Interviewer: The target is bacterial adenylate kinase: MMKIYVAGLPGSGKTTQTEKLGKYLNLPVAQMGVILRKIAVEDGEKGEMMKQVMSTGQLLSDEEVAQIMGDEVSGEEYKDGFVMEGFPRTEKQVELFNPDFDKVIYLEVSEDALVKRLLGRGRMDDSEEAIKKRMEVQKAGFEQVLGCYRDKLVKIDGEQSVDKVFESIVAHLKDES

The starting minibinder is: MTTEEKIEEMKERLLEALGSGMSSSELFKYYIELAREFGFSDEDLERLANMLRFLMQILDYAD

Computed backbone of the complex, before any changes:
């Protein structure tokens, strides 16, 4: 059983590396963004919850986010491990649900490189000021989360090509065995 | 259509678009198109803003 968290600021390439690593290790991937989109179209209790949250303008709480991920990885397909992305993003989320990761991979990318990558994606809130504000908030949360996993943390240079970043991740995992 | 019917239909369409994997820029454009199509008054702006805040939160997790 192996549980890996791929972490990084917006634009760091964490989604790409999560998917590649899941395929390489033959492990399911648990991506908070994908899970939330899937729940958005469900007819059951979680789908109705999403419609209610949408109506009120309240954000999903740390409690709701933690429960959603906890429910997801309690599934049979995750029994032998997983690669996780998008959770946890705050220390509170770790307190509410700690997957007890074996490795935490943090993709380091300079602020200038992140700004350039995010501006190229064309999100509606992607002005330079909005991007920097999002990064500041998420950076503070990640510093707390990474502190919870100090003994398991590996920092990887994310300013390389996709393939070279992936090779660096895999090289580290092989060194651990 | 009543305002409530417009809001409910718009929510359904936005959730369907979100679940289909629409990109952030496509989803924002679609949100604007729906708001125009249904024709909301100034009294409805808070409810429209609520929907937008939700979309932004979900898309932020996908980053």
């Amino acid at each position: 059983m192996m549980k890996i968290y791929v972490a990084g600021l917006p634009g760091s390439g964490k989604t790409t590396q999560t998917e590649k690593l899941g395929k390489y290790l033959n492990l399911p991937v648990a991506q908070m963004g994908v899970i939330l989109r899937k729940i958005a179209v469900e007819d059951g209790e979680k789908g109705e919850m999403m419609k209610q949250v949408m109506s009120t303008g309240q954000l999903l709480s740390d409690e709701e986010v933690a429960q959603i991920m906890g429910d997801e990885v309690s599934g049979e397909e995750y029994k032998d491990g997983f690669v996780m992305e998008g959770f946890p993003r705050t220390e509170k989320q770790v307190e509410l649900f700690n997957p007890d990761f074996d490795k935490v991979i943090y993709l380091e990318v300079s602020e200038d490189a992140l700004v350039k990558r995010l501006l190229g994606r064309g999100r509606m809130d992607d002005s330079e000021e909005a991007i920097k504000k999002r990064m500041e908030v998420q950076k503070a949360g990640f510093e707390q989360v990474l502190g919870c996993y100090r003994d398991k943390l590996v920092k990887i240079d994310g300013e390389q090509s996709v393939d070279k970043v992936f090779e660096s991740i895999v090289a580290h995992l092989k060194d651990e065995s | 259509m009543t305002t409530e019917e417009k809001i409910e239909e718009m929510k359904e369409r936005l959730l369907e678009a979100l679940g289909s994997g629409m990109s952030s820029s496509e989803l924002f454009k679609y949100y604007i198109e729906l708001a125009r199509e249904f024709g909301f008054s100034d009294e409805d702006l808070e409810r429209l803003a609520n929907m937008l805040r939700f979309l932004m939160q979900i898309l932020d997790y996908a980053d």

Designer: Every structure and binding effect here is computed, and none is measured.

Interviewer: The first step is N50E. Binder Asn50 hydrogen-bonds to the backbone of target Ser55 and lies against Thr56 and Gly57. What happens?

Designer: Predicted affinity falls, and the variant has no reliable placement. Glutamate cannot donate a hydrogen bond as asparagine can, which may matter beside the target's backbone. The start remains the running best.

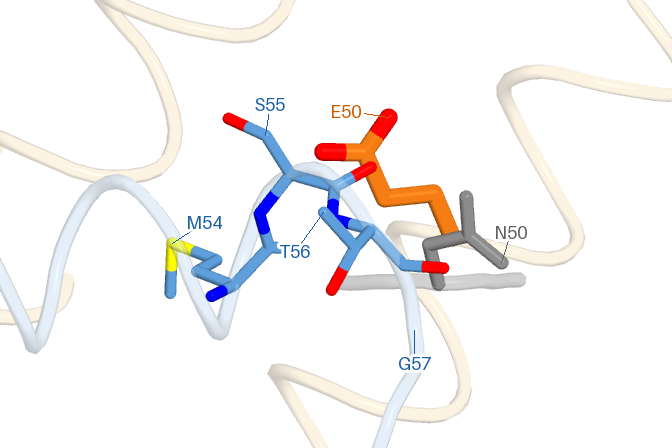
N50E near target Ser55, Thr56 and Gly57, with the old side chain gray, the new one orange and target residues blue. Throughout, dashed lines are the polar contacts of just the one model drawn; the text counts only contacts that most of the models share.

Interviewer: What about G19A, in helix 1, where glycine grazes target Arg37 and Val41?

Designer: The modelled interaction gets stronger, so this becomes the running best. Alanine rests against Val41, though binder Leu18 loses target Ala40. The added methyl plausibly supplies a small hydrophobic contact.

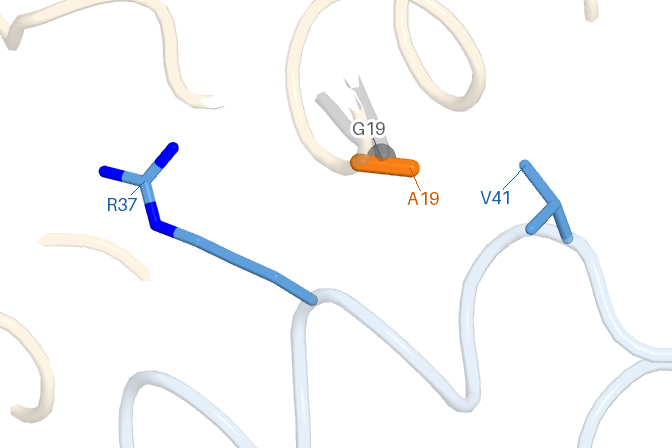
G19A beside target Arg37 and Val41.

Interviewer: Next is R47H/D60S/A62S/D63E. Binder Arg47 has no lasting contact, Asp60's backbone bonds to target Arg89, and Ala62 brushes Thr15, Gly33 and Arg37. Binder Asp63 meets target Pro10, Lys14 and, through a salt bridge, Arg121.

Designer: Predicted binding is improved, and all four carry forward. Ser60 adds a hydrogen bond to target Arg89, and Ser62 makes one to Arg37. Glu63 retains only the backbone bond to target Lys14, while His47 stays free. Hydroxyls may suit these arginines, but no single mutation can take the credit.

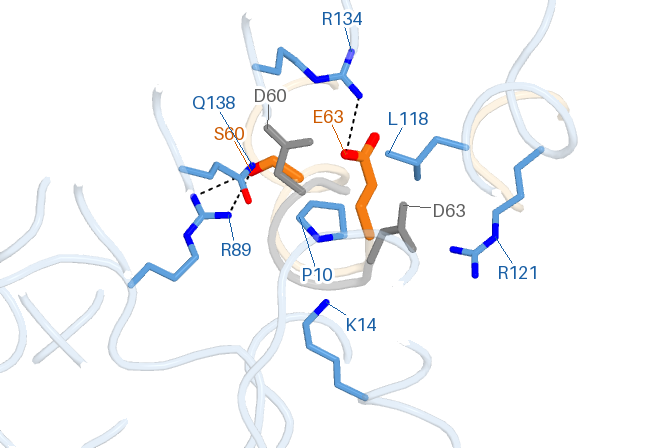
D63E and D60S among target Pro10, Lys14, Arg89, Arg121 and Arg134.

Interviewer: And L14H/E16T? Binder Leu14 leans on target Met54, and Glu16 skims Val41.

Designer: Predicted affinity is much lower, with no dependable pose, so both are dropped. Polar histidine may be a poor partner for methionine, although E16T could contribute.

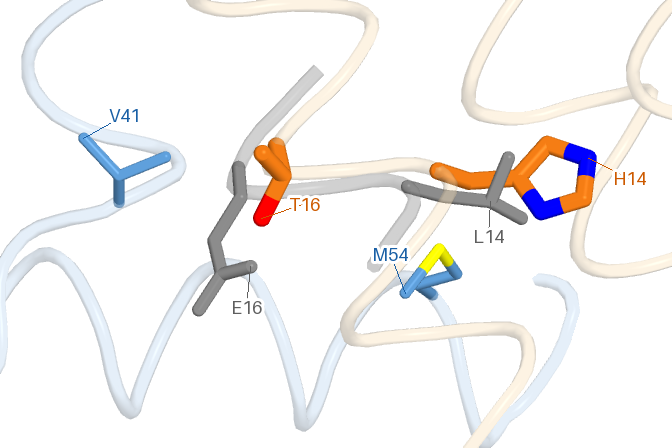
L14H and E16T with target Val41 and Met54.

Interviewer: Consider L15K/Q57D/L59Q/E63A. Binder Leu15 sits against target Ala40, Lys51 and Met54, and Gln57 against Leu59 and Leu60, bonding to the latter's backbone. The binder's own Leu59 grazes target Arg37, and Glu63's backbone bonds to Lys14.

Designer: This is predicted to weaken binding severely, and the running best stands. No clear pose emerges. Putting charges at 15 and 57, against largely nonpolar surfaces, is a plausible cause, but the four effects cannot be separated.

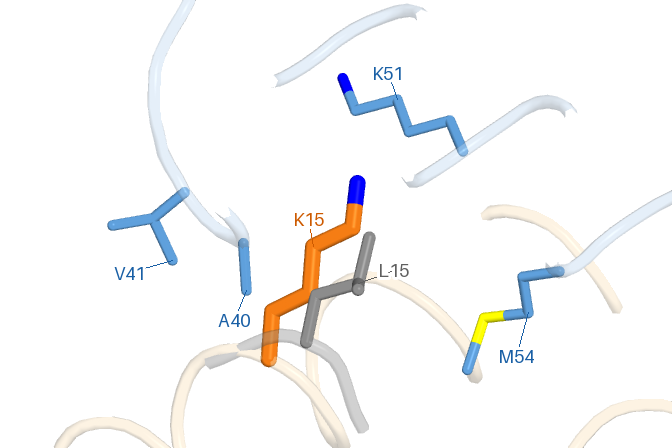
L15K beside target Ala40, Val41, Lys51 and Met54.

Interviewer: How does M51Q fare? Binder Met51, in helix 3, contacts target Met54.

Designer: Predicted affinity falls sharply, and methionine stays. Glutamine still reaches Met54, but binder Leu15 loses target Ala40, and Asn50 loses Ser55 and Thr56. New contacts from binder Leu55 and Ile58 apparently do not compensate. An amide of similar length probably lacks the nonpolar character this patch needs.

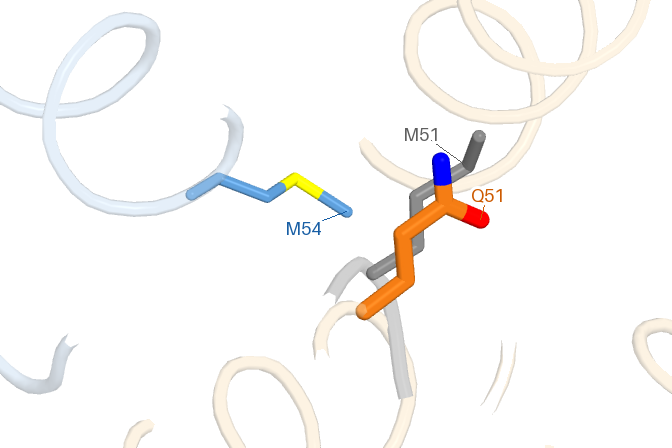
M51Q against target Met54.

Interviewer: Then F54V, where the binder's ring lies on target Met50, Val53 and Met54?

Designer: Predicted binding is essentially unchanged, so Phe54 remains. Valine keeps target Val53 and Met54, trading Met50 for Gly57 and Leu59. Binder Met51 gains a backbone bond to target Met54, while Lys11 and Leu14 lose hold of it. The gains and losses may cancel.

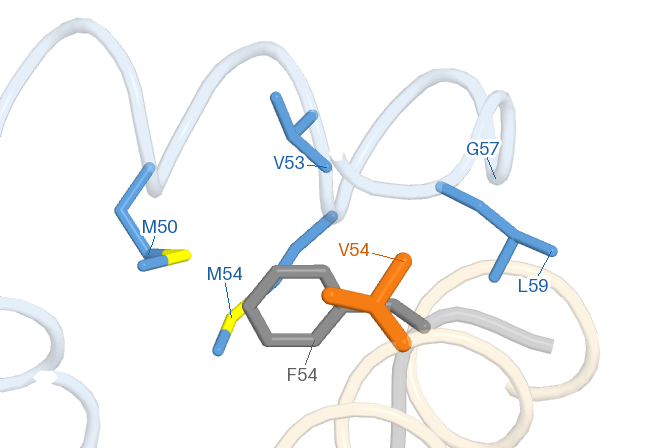
F54V among target Met50, Val53, Met54, Gly57 and Leu59.

Interviewer: What of L15R/M51F? Both original residues touch target Met54, and Leu15 also meets Ala40 and Lys51.

Designer: The modelled interaction gets far weaker, and neither is kept. Phe51 contacts target Met54, but Arg15 only skims it, Ala40 and Val41. Binder Lys11 and Leu14 also lose Met54, despite gains at Phe54 and Glu63. A charge at 15 again looks unsuitable, though the bulkier ring could share the blame.

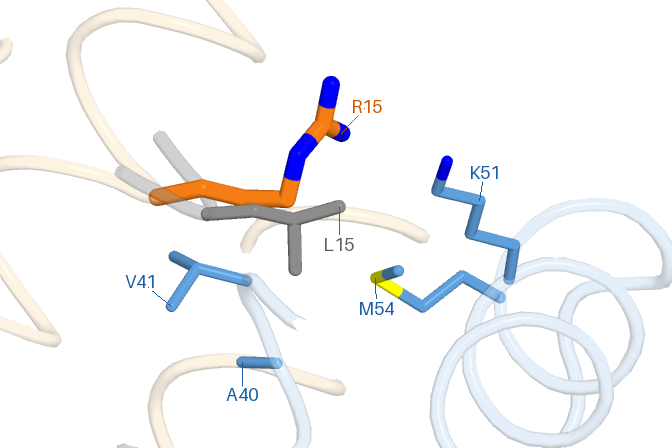
L15R near target Ala40, Val41, Lys51 and Met54.

Interviewer: S25I changes a helix 2 serine with no persistent target contact. Does it matter?

Designer: Predicted affinity holds about level, and serine stays. Isoleucine reaches target Arg121, which also forms a salt bridge with binder Glu63. Extra contacts evidently need not bring a gain.

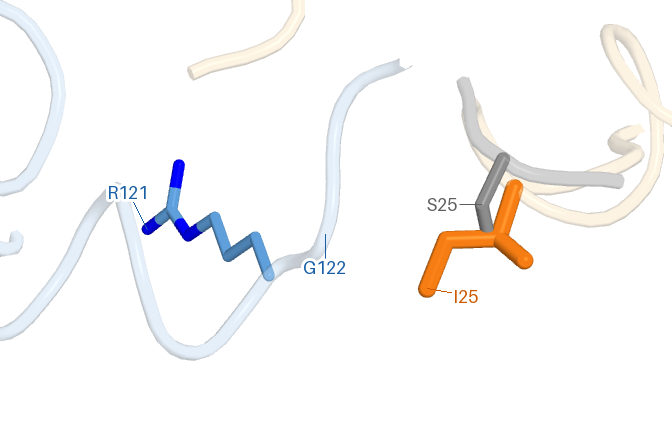
S25I beside target Arg121 and Gly122.

Interviewer: Now G21H/Q57R. The binder's loop residue Gly21 brushes target Arg37, and Gln57 has its contacts with Leu59 and Leu60.

Designer: Predicted binding is greatly reduced, and the pair is discarded. The binder has no convincing placement. Either charge at 57 has now accompanied a large loss, suggesting that neutral glutamine suits this spot, but replacing a flexible loop glycine may also hurt.

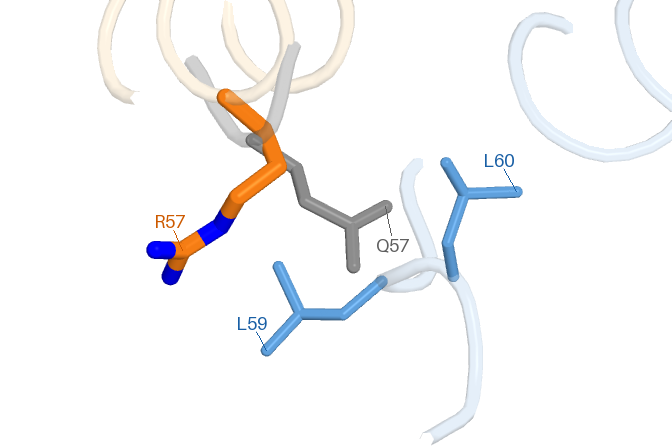
Q57R with target Leu59 and Leu60.

Interviewer: Take E12D/A19V/M22R/I58V. Binder Glu12 grazes target Lys51, Ala19 touches Val41, Met22's backbone bonds to Arg37, and Ile58 rests on Leu36 and Met50.

Designer: Predicted affinity is lower, leaving the running best as it is. Val19 touches target Arg37 and Val41, but Asp12 makes no lasting contact, Arg22 loses the backbone bond, and Val58 only brushes its neighbours. Binder Leu14 also loses target Met54. Looser packing at 58, or a positive charge near Arg37, could be responsible.

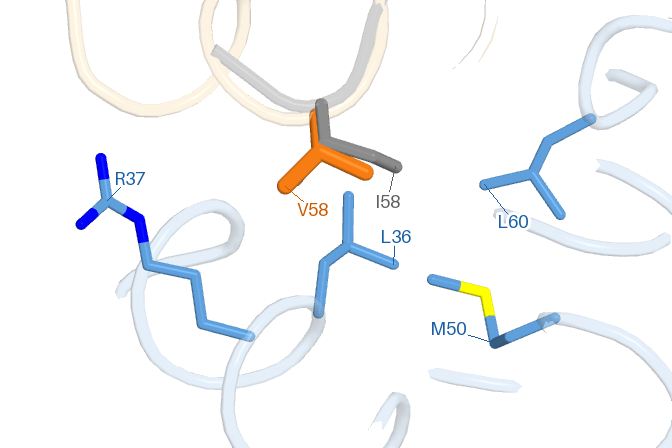
I58V near target Leu36, Arg37, Met50 and Leu60.

Interviewer: And K11S/M22F? Binder Lys11 lies on target Met54 and hydrogen-bonds to Ser55, while Met22 has that backbone bond to Arg37.

Designer: Predicted affinity rises, giving a new running best. Ser11 keeps the Met54 contact without the Ser55 bond, and Phe22 preserves the bond to Arg37. Binder Ile7, Leu15 and Glu16 gain target Ser55, Met50 and Val41 respectively, while Asn50 loses Ser55 and Thr56. Helix 1 may settle closer, though either mutation could drive that.

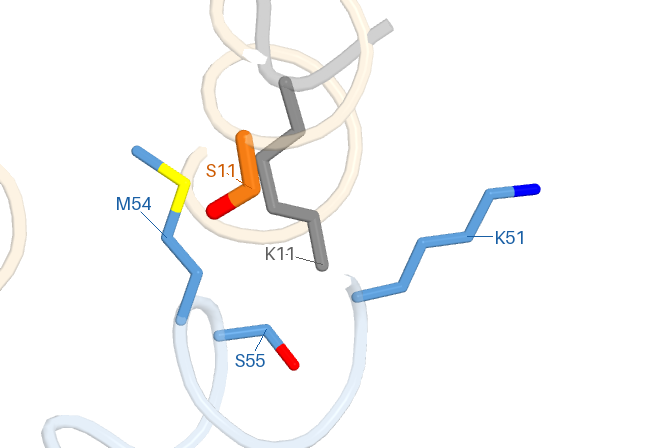
K11S beside target Lys51, Met54 and Ser55.

Interviewer: What does I58L/Y61L do? Binder Ile58 contacts target Leu36 and Leu60, and Tyr61 nestles among Met32, Leu36, Val65, Gly86 and Arg89.

Designer: The pair is predicted to weaken binding greatly and is set aside. No trustworthy pose remains. Both replacements are hydrophobic, so shape probably matters: leucine may underfill the tyrosine's pocket, or branch awkwardly at 58.

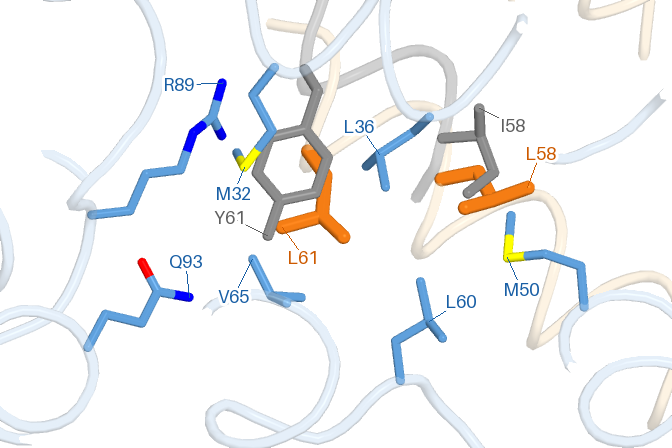
I58L and Y61L among target Met32, Leu36, Leu60, Val65, Arg89 and Gln93.

Interviewer: How about L55T, where the binder's leucine touches target Met54?

Designer: There is little change in predicted affinity, and leucine is retained. Threonine only grazes Met54, binder Leu15 loses target Met50, and Ser62 regains its bond to Arg37. Position 55 seems a secondary part of this patch.

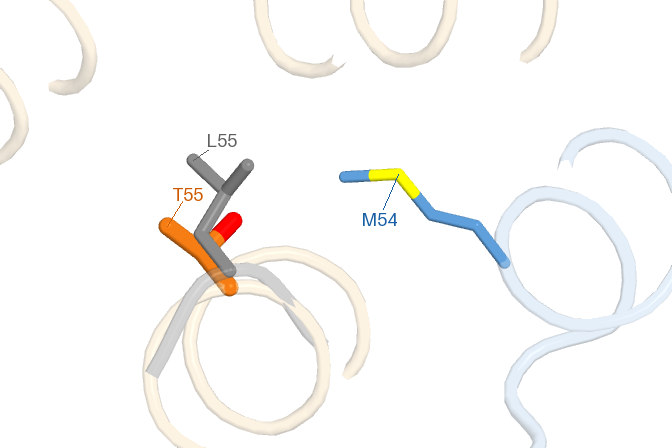
L55T next to target Met54.

Interviewer: Then E12D/Y61E? Binder Glu12 skims target Lys51, and Tyr61 occupies the pocket by Met32, Leu36, Val65 and Arg89.

Designer: Predicted affinity falls steeply, so both are rejected, and the pose is uncertain. Despite nearby Arg89, much of the pocket is nonpolar and would probably resist a carboxylate. Both replacements of Tyr61 point to a need for its ring, though neither comes alone.

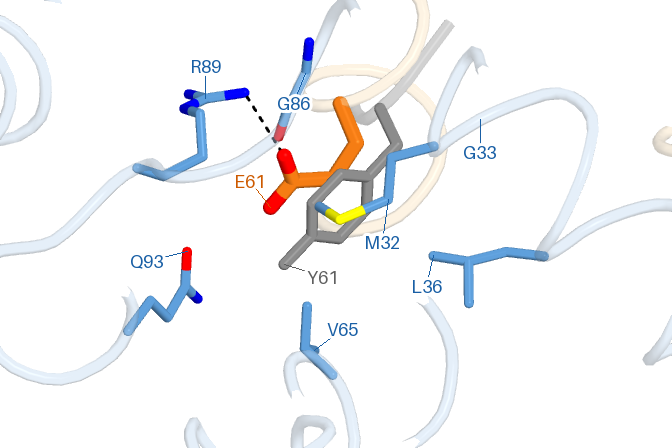
Y61E among target Met32, Leu36, Val65, Arg89 and Gln93.

Interviewer: What happens with A19G, which removes the methyl resting on target Val41?

Designer: The modelled interaction gets stronger, making this the running best. Glycine lightly brushes target Arg37, Ala40 and Val41. Binder Glu16 loses Val41, while Glu63 gains target Arg123. These contacts do not really explain the reversal, and the preference at 19 may depend on the mutations adopted since G19A.

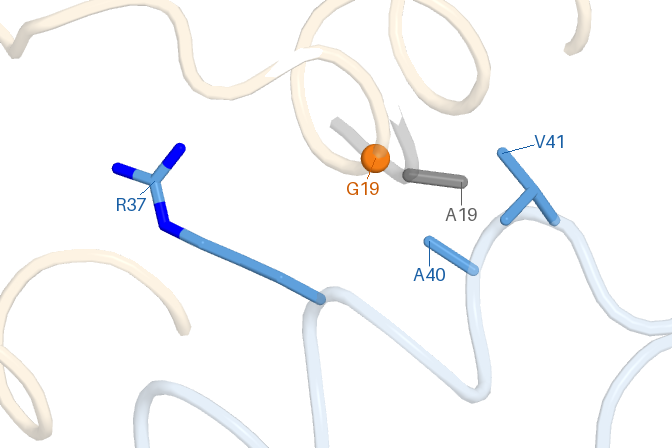
A19G near target Arg37, Ala40 and Val41.

Interviewer: Which design is best overall?

Designer: That one, carrying K11S/M22F/R47H/D60S/A62S/D63E. Its predicted affinity is far higher than the start's, and its interface is modelled with confidence.

Its sequence is: MTTEEKIEEMSERLLEALGSGFSSSELFKYYIELAREFGFSDEDLEHLANMLRFLMQILSYSE

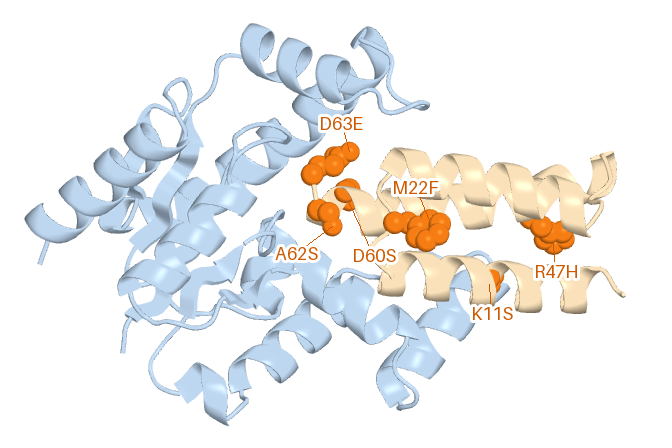
The final complex, with the target pale blue, the binder pale orange and side chains differing from the start as orange spheres.

Interviewer: So what does this target want from a binder?

Designer: The predictions favor nonpolar side chains around target Met54, from binder Leu14, Leu15, Met51 and Phe54, with some freedom at 54 and 55. They also favor Ile58 against target Leu36, neutral Gln57 bonding to the backbone of target Leu60, and Tyr61 filling the pocket by Met32 and Val65 while bonding to Gln93.

Polar contacts complete the modelled interface. The backbones of binder Leu18 and Phe22 bond to target Arg37, Ser60 bonds to Arg89, and acidic Glu63 pairs with Arg123 and Arg134. Position 19 does well with a small residue.

The predictions argue against glutamate at binder position 50 and glutamine at 51. Less certainly, because those mutations come in groups, they advise avoiding histidine at 14, charges at 15 or 57, and replacements for Ile58 or Tyr61.